Our starting design is a 94-residue minibinder, three helices set against S-adenosylmethionine decarboxylase proenzyme from Pseudomonadota.

The target reads: MSNTNTLILNPKIPAFTAAGHHLLIDLWTKQNLDNIDYIEKTLRKCVTACHATLLHIHVHHFSPHMGVSGVAVLAESHISVHTWPEQGYAAFDVFMCGNTQPQNAVKILKQAFTPTHCKIQEIQRSATIKN

The binder begins as: GGSAEDEQIEFADFIEQLITLIFNYAEQMDDDTFEKQKEKVAKEAIKELIKEYPKLGFSDEDFKSLAKMFADTMVAYRKVMKERRRARKAAANN

The predicted pose of the binder on its target:
């Protein structure tokens, strides 16, 4: 039986809209990409350095064959991570609006992981639903 | 297929949709509805969202973890946004 009896508010079309800076940060490193606690602590440092407000942080092995996946949910949007320890690769998304400093996350991540190579792309985002 | 880049793109899209849903549900419910329904809303929202991302391969354990995260994040959002509204109102009255 499908869940036709739902307490539905508007799950398909969000009322929330956001615009901000989106940093796509690719890191290549041999350090700590399978360490949930280290990644969580690093994300918390990023949030503080960016002057963002942390609502919740969730870092976990979501799949048996994947490394660590996680998100720091912020009042200003989010920081997310997905790692491939066997490839020595991690992808971070830093998306923030308002009076934040998302570039400061780059400094924290470089210090925490000492990557052999780092690729950073900055994209200005507009609201996904609202015009 | 199955490359690290493809998986990251899918995961990033899932995260953006997840956060959008959390904020919308947290903003739209009144206090009484929220207190009574937050866990049920979280479970139903995650159930529907996961259906749109079958390639991510979320397990039953992942579902439970995400539903708890959803509910806890709504609580945190409502607290912070109420504090911010009070601060804005106080500043406007000065």
């Amino acid at each position: 039986m499908s869940n036709t009896n739902t307490l539905i508010l508007n799950p398909k079309i969000p009322a929330f809209t956001a615009a901000g800076h989106h940093l796509l940060i690719d890191l290549w490193t041999k350090q700590n990409l399978d360490n949930i606690d280290y990644i969580e602590k690093t994300l918390r440092k990023c949030v503080t350095a960016c002057h963002a407000t942390l609502l919740h942080i969730h870092v976990h092995h979501f799949s048996p064959h994947m490394g660590v996946s996680g998100v720091a949910v912020l009042a200003e949007s989010h920081i997310s991570v997905h790692t491939w320890p066997e490839q020595g690769y991690a992808a971070f998304d830093v998306f923030m609006c308002g009076n934040t400093q998302p570039q400061n996350a780059v400094k924290i991540l470089k210090q925490a992981f000492t990557p052999t190579h780092c690729k950073i792309q900055e994209i200005q985002r507009s609201a996904t639903i609202k015009n | 297929g199955g490359s690290a880049e493809d998986e990251q793109i899918e995961f990033a899209d899932f995260i953006e949709q997840l956060i959008t849903l959390i904020f919308n549900y947290a903003e739209q419910m009144d206090d009484d509805t929220f207190e009574k329904q937050k866990e049920k809303v979280a479970k139903e929202a995650i159930k529907e969202l996961i259906k749109e991302y079958p390639k991510l391969g979320f397990s039953d354990e992942d579902f439970k973890s995400l539903a708890k995260m959803f509910a806890d994040t709504m609580v945190a959002y409502r607290k912070v946004m109420k504090e911010r509204r009070r601060a804005r109102k106080a500043a406007a009255n000065n």

Helix 1 crosses the target's sheet from Trp84 to Val73, helix 3 runs past target Phe62, His58, His56 and Leu55, and helix 2 touches target Leu7. Every structure and outcome here is computed, not measured. We compare each variant with the best design so far, the incumbent.

When L66E is introduced, the predicted complex is far weaker. The binder's Leu66, on helix 3, rests against target Phe62. Glutamate instead hydrogen-bonds to target His58, and the pose shifts, apparently a poor trade for a nonpolar contact.

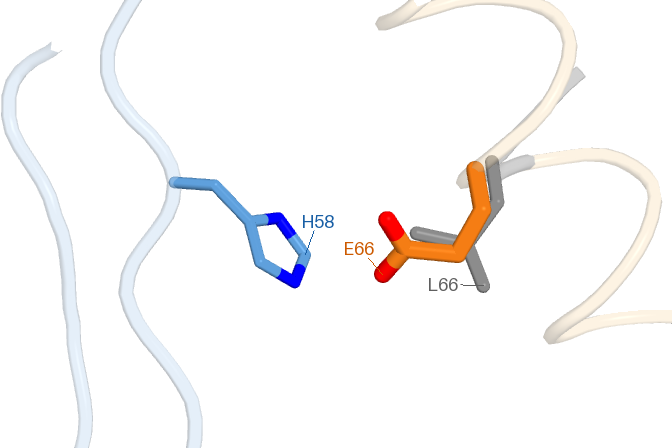
L66E beside target His58, with the old binder laid onto the new pose, the old side chain gray, the new one orange and the target blue. Dashes in these pictures mark polar contacts in a single prediction; a bond that most other predictions lack is treated as absent in the text.

Modelling E7L with T20S suggests poorer binding. On helix 1, Glu7 lies against target Trp84 and hydrogen-bonds to it, while leucine only grazes target Met66. Position 20 makes little contact either way. The lost bond is a plausible cause, though the mutations are not separated.

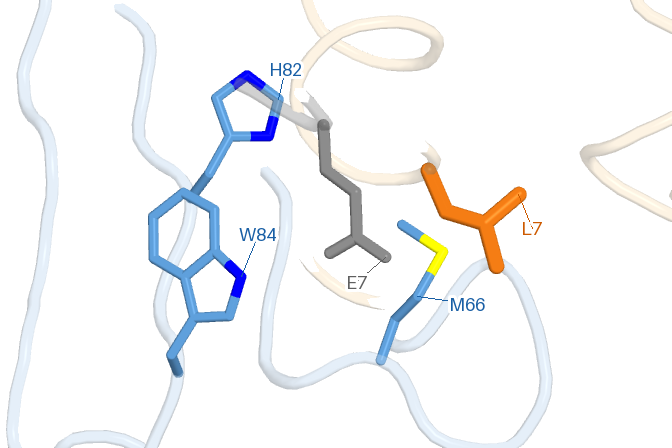
E7L with target Met66, His82 and Trp84.

Next is M69Y, whose computed binding falls far below the incumbent's. Met69, on helix 3, sits against target His56 and His58. Tyrosine reaches further, hydrogen-bonding to the target backbone at His56, Val71 and Val73, yet the added contacts bring no benefit.

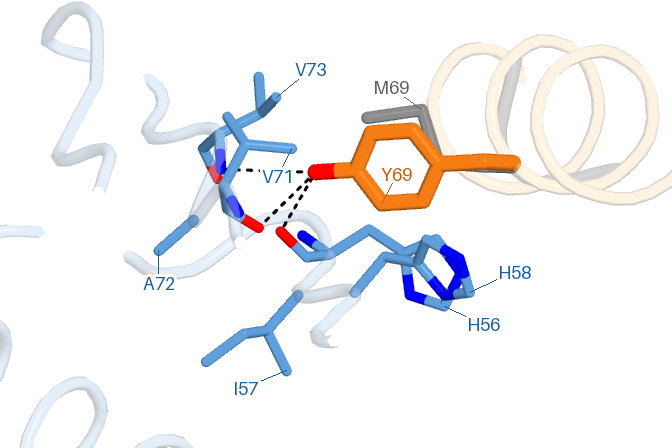
M69Y among target His56, Ile57, His58, Val71 and Val73.

In this model, M69F leaves the binder worse at binding. Phenylalanine touches the same target residues as tyrosine, without the hydrogen bonds, and costs less. Perhaps this site suits flexible methionine better than a rigid ring, and burying a hydroxyl adds to the penalty.

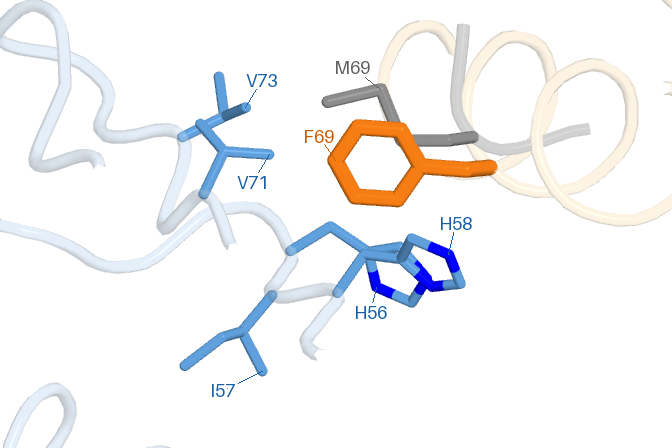
M69F among target His56, Ile57, His58, Val71 and Val73.

With T73F, affinity will probably drop sharply. The binder's Thr73, a turn further along, nestles against target His56 and Val73. With phenylalanine the complex cannot be placed reliably, which suggests too little room for a ring.

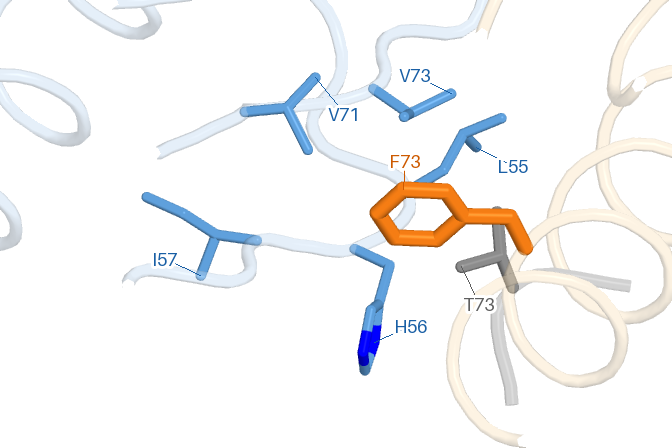
T73F near target Leu55, His56, Val71 and Val73.

When Q8W goes in, the modelled complex is about as tight as before. Gln8, on helix 1, touches target Trp84 and Ala91 and hydrogen-bonds to Asp93. Tryptophan lacks that bond but spreads over both strands, which may compensate. We keep glutamine.

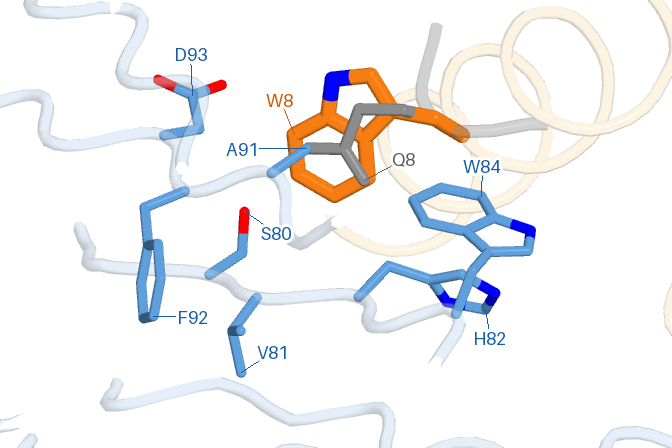
Q8W with target Ser80, His82, Trp84, Ala91 and Asp93.

For E16D, the calculation suggests poorer binding. Glu16, midway along helix 1, forms a salt bridge with target Arg125. Aspartate keeps the charge but only brushes target His78, so it is probably too short to reach the arginine.

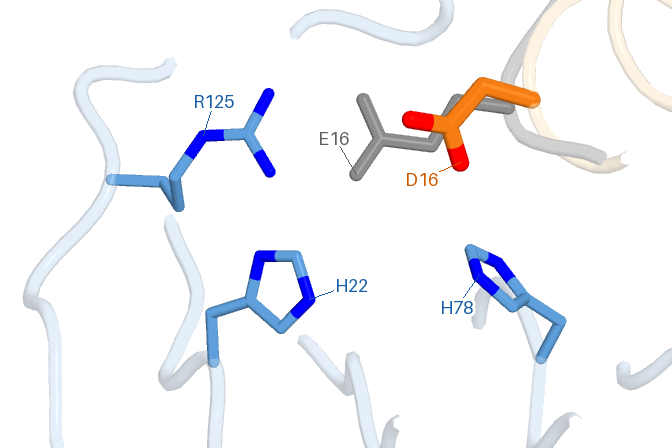
E16D with target His22, His78 and Arg125.

Then comes L66Y, with predicted binding far weaker than the incumbent's. Tyrosine leaves target Phe62 for His58 and His60, and the binder's Phe58 and Asp62 lose Phe62 too. Like glutamate, it seems to unsettle a patch that compact leucine fits.

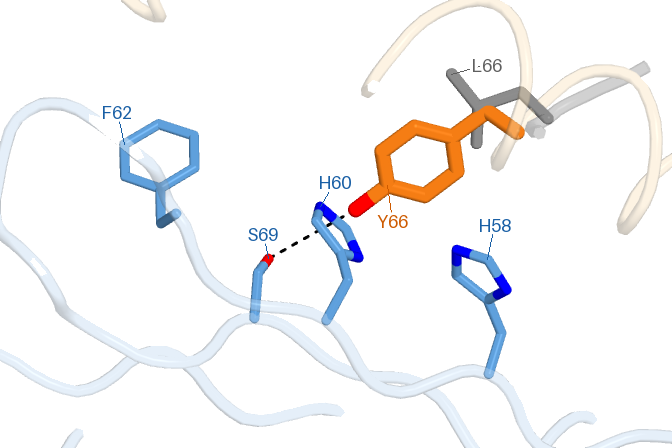
L66Y with target His58, His60, Phe62 and Ser69.

Y77F appears, in the model, to make a worse binder. Both rings lie against target Leu55 from helix 3, and the binder's Thr73 even gains a contact there. Nothing in the contacts explains why removing the hydroxyl hurts.

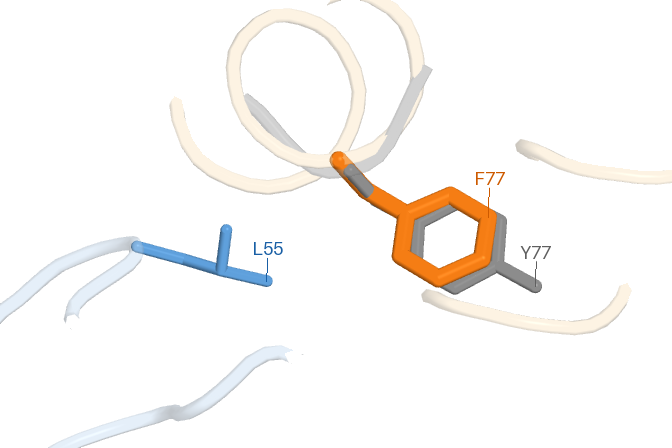
Y77F beside target Leu55.

Given I19H and T20V together, affinity is expected to fall steeply. On helix 1, Ile19 sits against target Val73 and His78, while Thr20 only skims Pro14. The variant has no trustworthy pose. Polar histidine in a nonpolar seat is the likelier culprit, but neither mutation is tested alone.

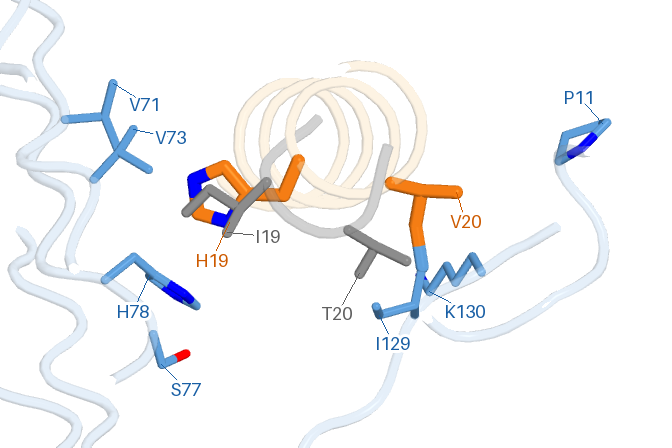
I19H and T20V near target Pro11, Val71, Val73 and His78.

When A4G is made, the computed complex is weaker. Ala4, early in helix 1, tucks against target Trp84 and Tyr89, whereas glycine hardly reaches Trp84. Even a methyl group seems useful here, and glycine may also loosen the helix.

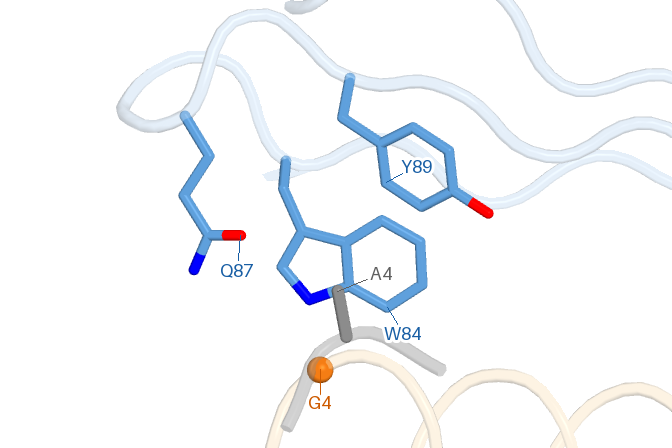
A4G with target Trp84, Gln87 and Tyr89.

Modelling K47F with M81Y suggests much poorer binding. Position 47, on helix 2, has no lasting target contact either way, and on helix 3 tyrosine gives up Met81's light touch on target Ala75. The binder's Val80 and Arg84 lose target Thr53, but these changes do not clearly explain so large a drop.

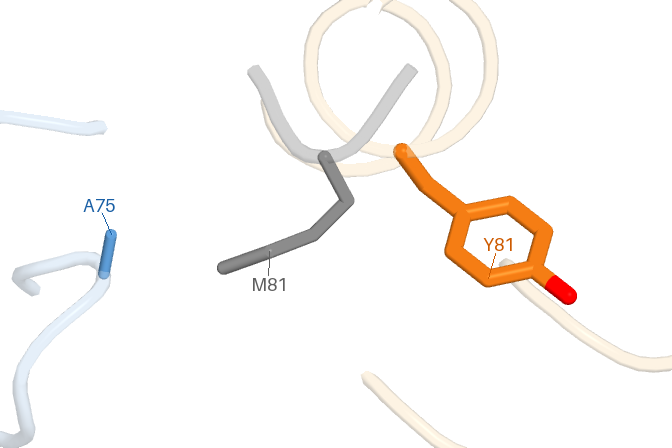
M81Y near target Ala75.

Now F58Y with R84P, for which predicted binding is stronger than the incumbent's. The binder's loop residue 58 stays against target Phe62. Near the end of helix 3, proline gives up Arg84's hydrogen bond to target Thr53 and salt bridge with Glu76. The binder's Asp62 and Leu66 also lose target Phe62, and Val80 loses Thr53. The contacts do not explain the gain, and neither mutation can take sole credit. Both carry forward in the new incumbent.

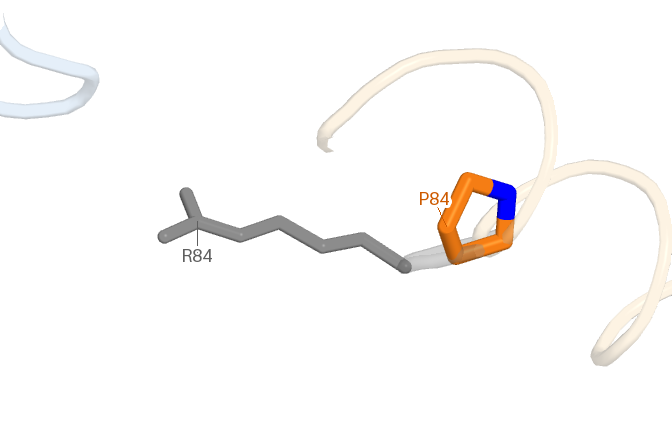
R84P, with the old binder laid onto the new pose and no target residue close enough to draw.

In the model, L56E with A76G leaves binding much the same. Loop position 56 only grazes the target either way, and glycine loosens Ala76's hold on target Leu55. New hydrogen bonds from the binder's Lys55 and Asp62 to the backbone of target Ser63 may offset that. Neither mutation is kept.

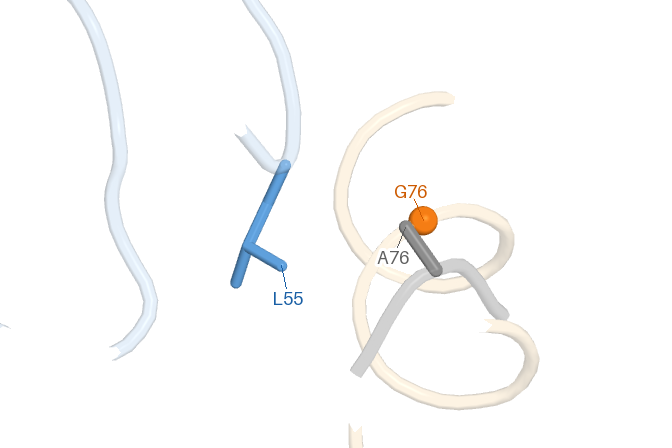
A76G beside target Leu55.

With V80A, affinity will probably decrease a great deal. Val80, on helix 3, presses against target Leu55, which alanine scarcely reaches. The branched side chain likely helps shield that leucine from water.

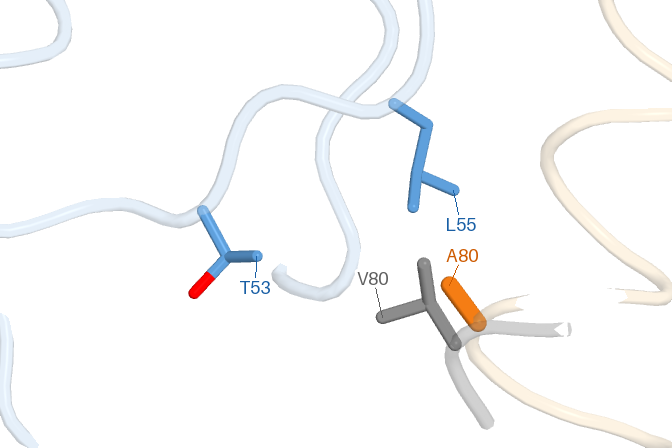
V80A with target Thr53 and Leu55.

When Q8M is introduced, the predicted complex is weaker. Methionine keeps target Trp84 and Ala91 but loses the hydrogen bond to Asp93. Unlike tryptophan, it covers no extra sheet, which may be why the loss shows.

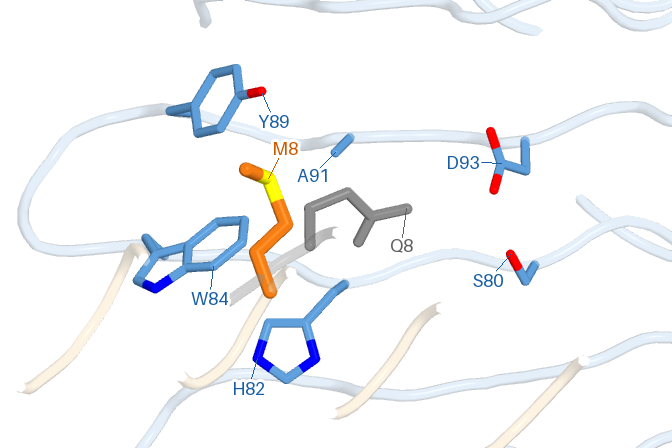
Q8M with target Trp84, Ala91 and Asp93.

For Y25F, the calculation suggests essentially unchanged binding. In the incumbent, Tyr25 on helix 1 lies along target Ile8, Leu9 and Pro11. Phenylalanine holds none of them steadily and the pose shifts, so this contact may contribute little. Tyrosine stays.

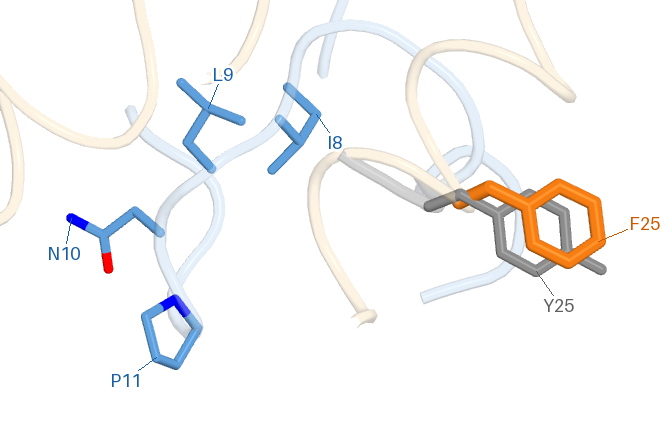
Y25F with target Ile8, Leu9, Asn10 and Pro11.

We turn to A12R, whose computed binding is stronger than the incumbent's. Ala12, on helix 1, only just reaches target Asp93. Arginine lies against target Leu24 and forms a salt bridge with Asp93, while the binder's Glu7 gains a hydrogen bond to target His82. Length and complementary charge plausibly explain the gain, and this becomes the incumbent.

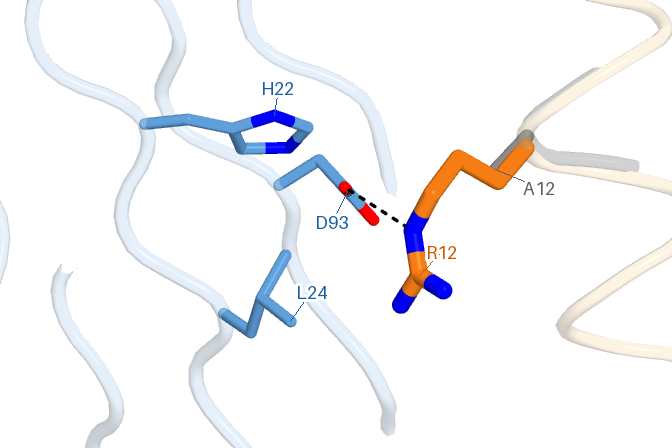
A12R with target His22, Leu24 and Asp93.

In this model, A76S leaves the binder no better or worse. Serine keeps Ala76's contact with target Leu55 and adds a hydrogen bond to its backbone, which may only repay the cost of shedding water. Alanine stays.

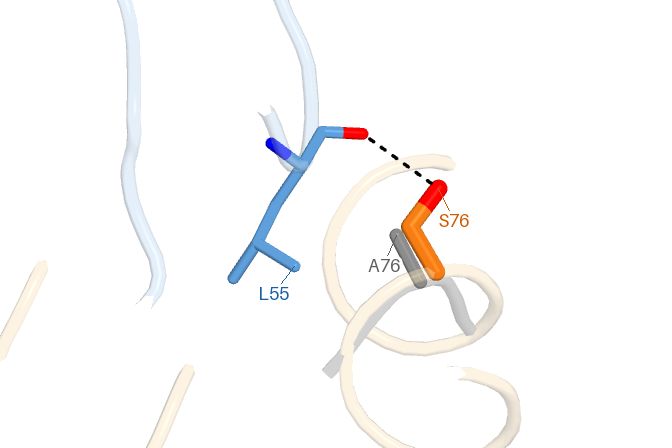
A76S beside target Leu55.

The best design overall carries F58Y, R84P and A12R. It is predicted to bind far better than the start, with a confidently modelled interface.

Its sequence is: GGSAEDEQIEFRDFIEQLITLIFNYAEQMDDDTFEKQKEKVAKEAIKELIKEYPKLGYSDEDFKSLAKMFADTMVAYRKVMKEPRRARKAAANN

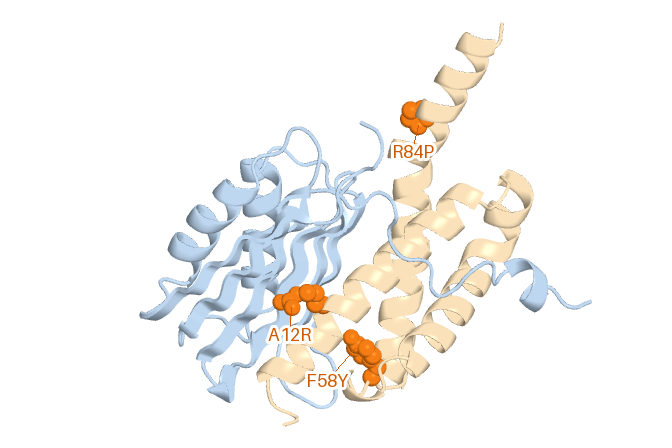
The final complex, with the target pale blue, the binder pale orange and side chains that differ from the start as orange spheres.

So what does this target want? On helix 1, the predictions favor charges long enough to reach their partners: Arg12 for target Asp93 and Glu16 for target Arg125. They favor Ala4 over glycine beside target Trp84, and glutamine or tryptophan over methionine at position 8. Glu7 and nonpolar Ile19 look worth keeping, though each was changed only in a pair.

On helix 3, they favor moderately sized, largely nonpolar side chains: Leu66 at target Phe62, Met69 at His58, Thr73 at His56 and Val73, and Val80 with Tyr77 around Leu55. Position 76 tolerates other small residues, and Tyr58 and Pro84 are supported only together. They argue against aromatic rings at binder positions 66, 69 and 73, glutamate at 66, and shortening Glu16 or Val80. Extra contacts alone do not ensure better predicted binding.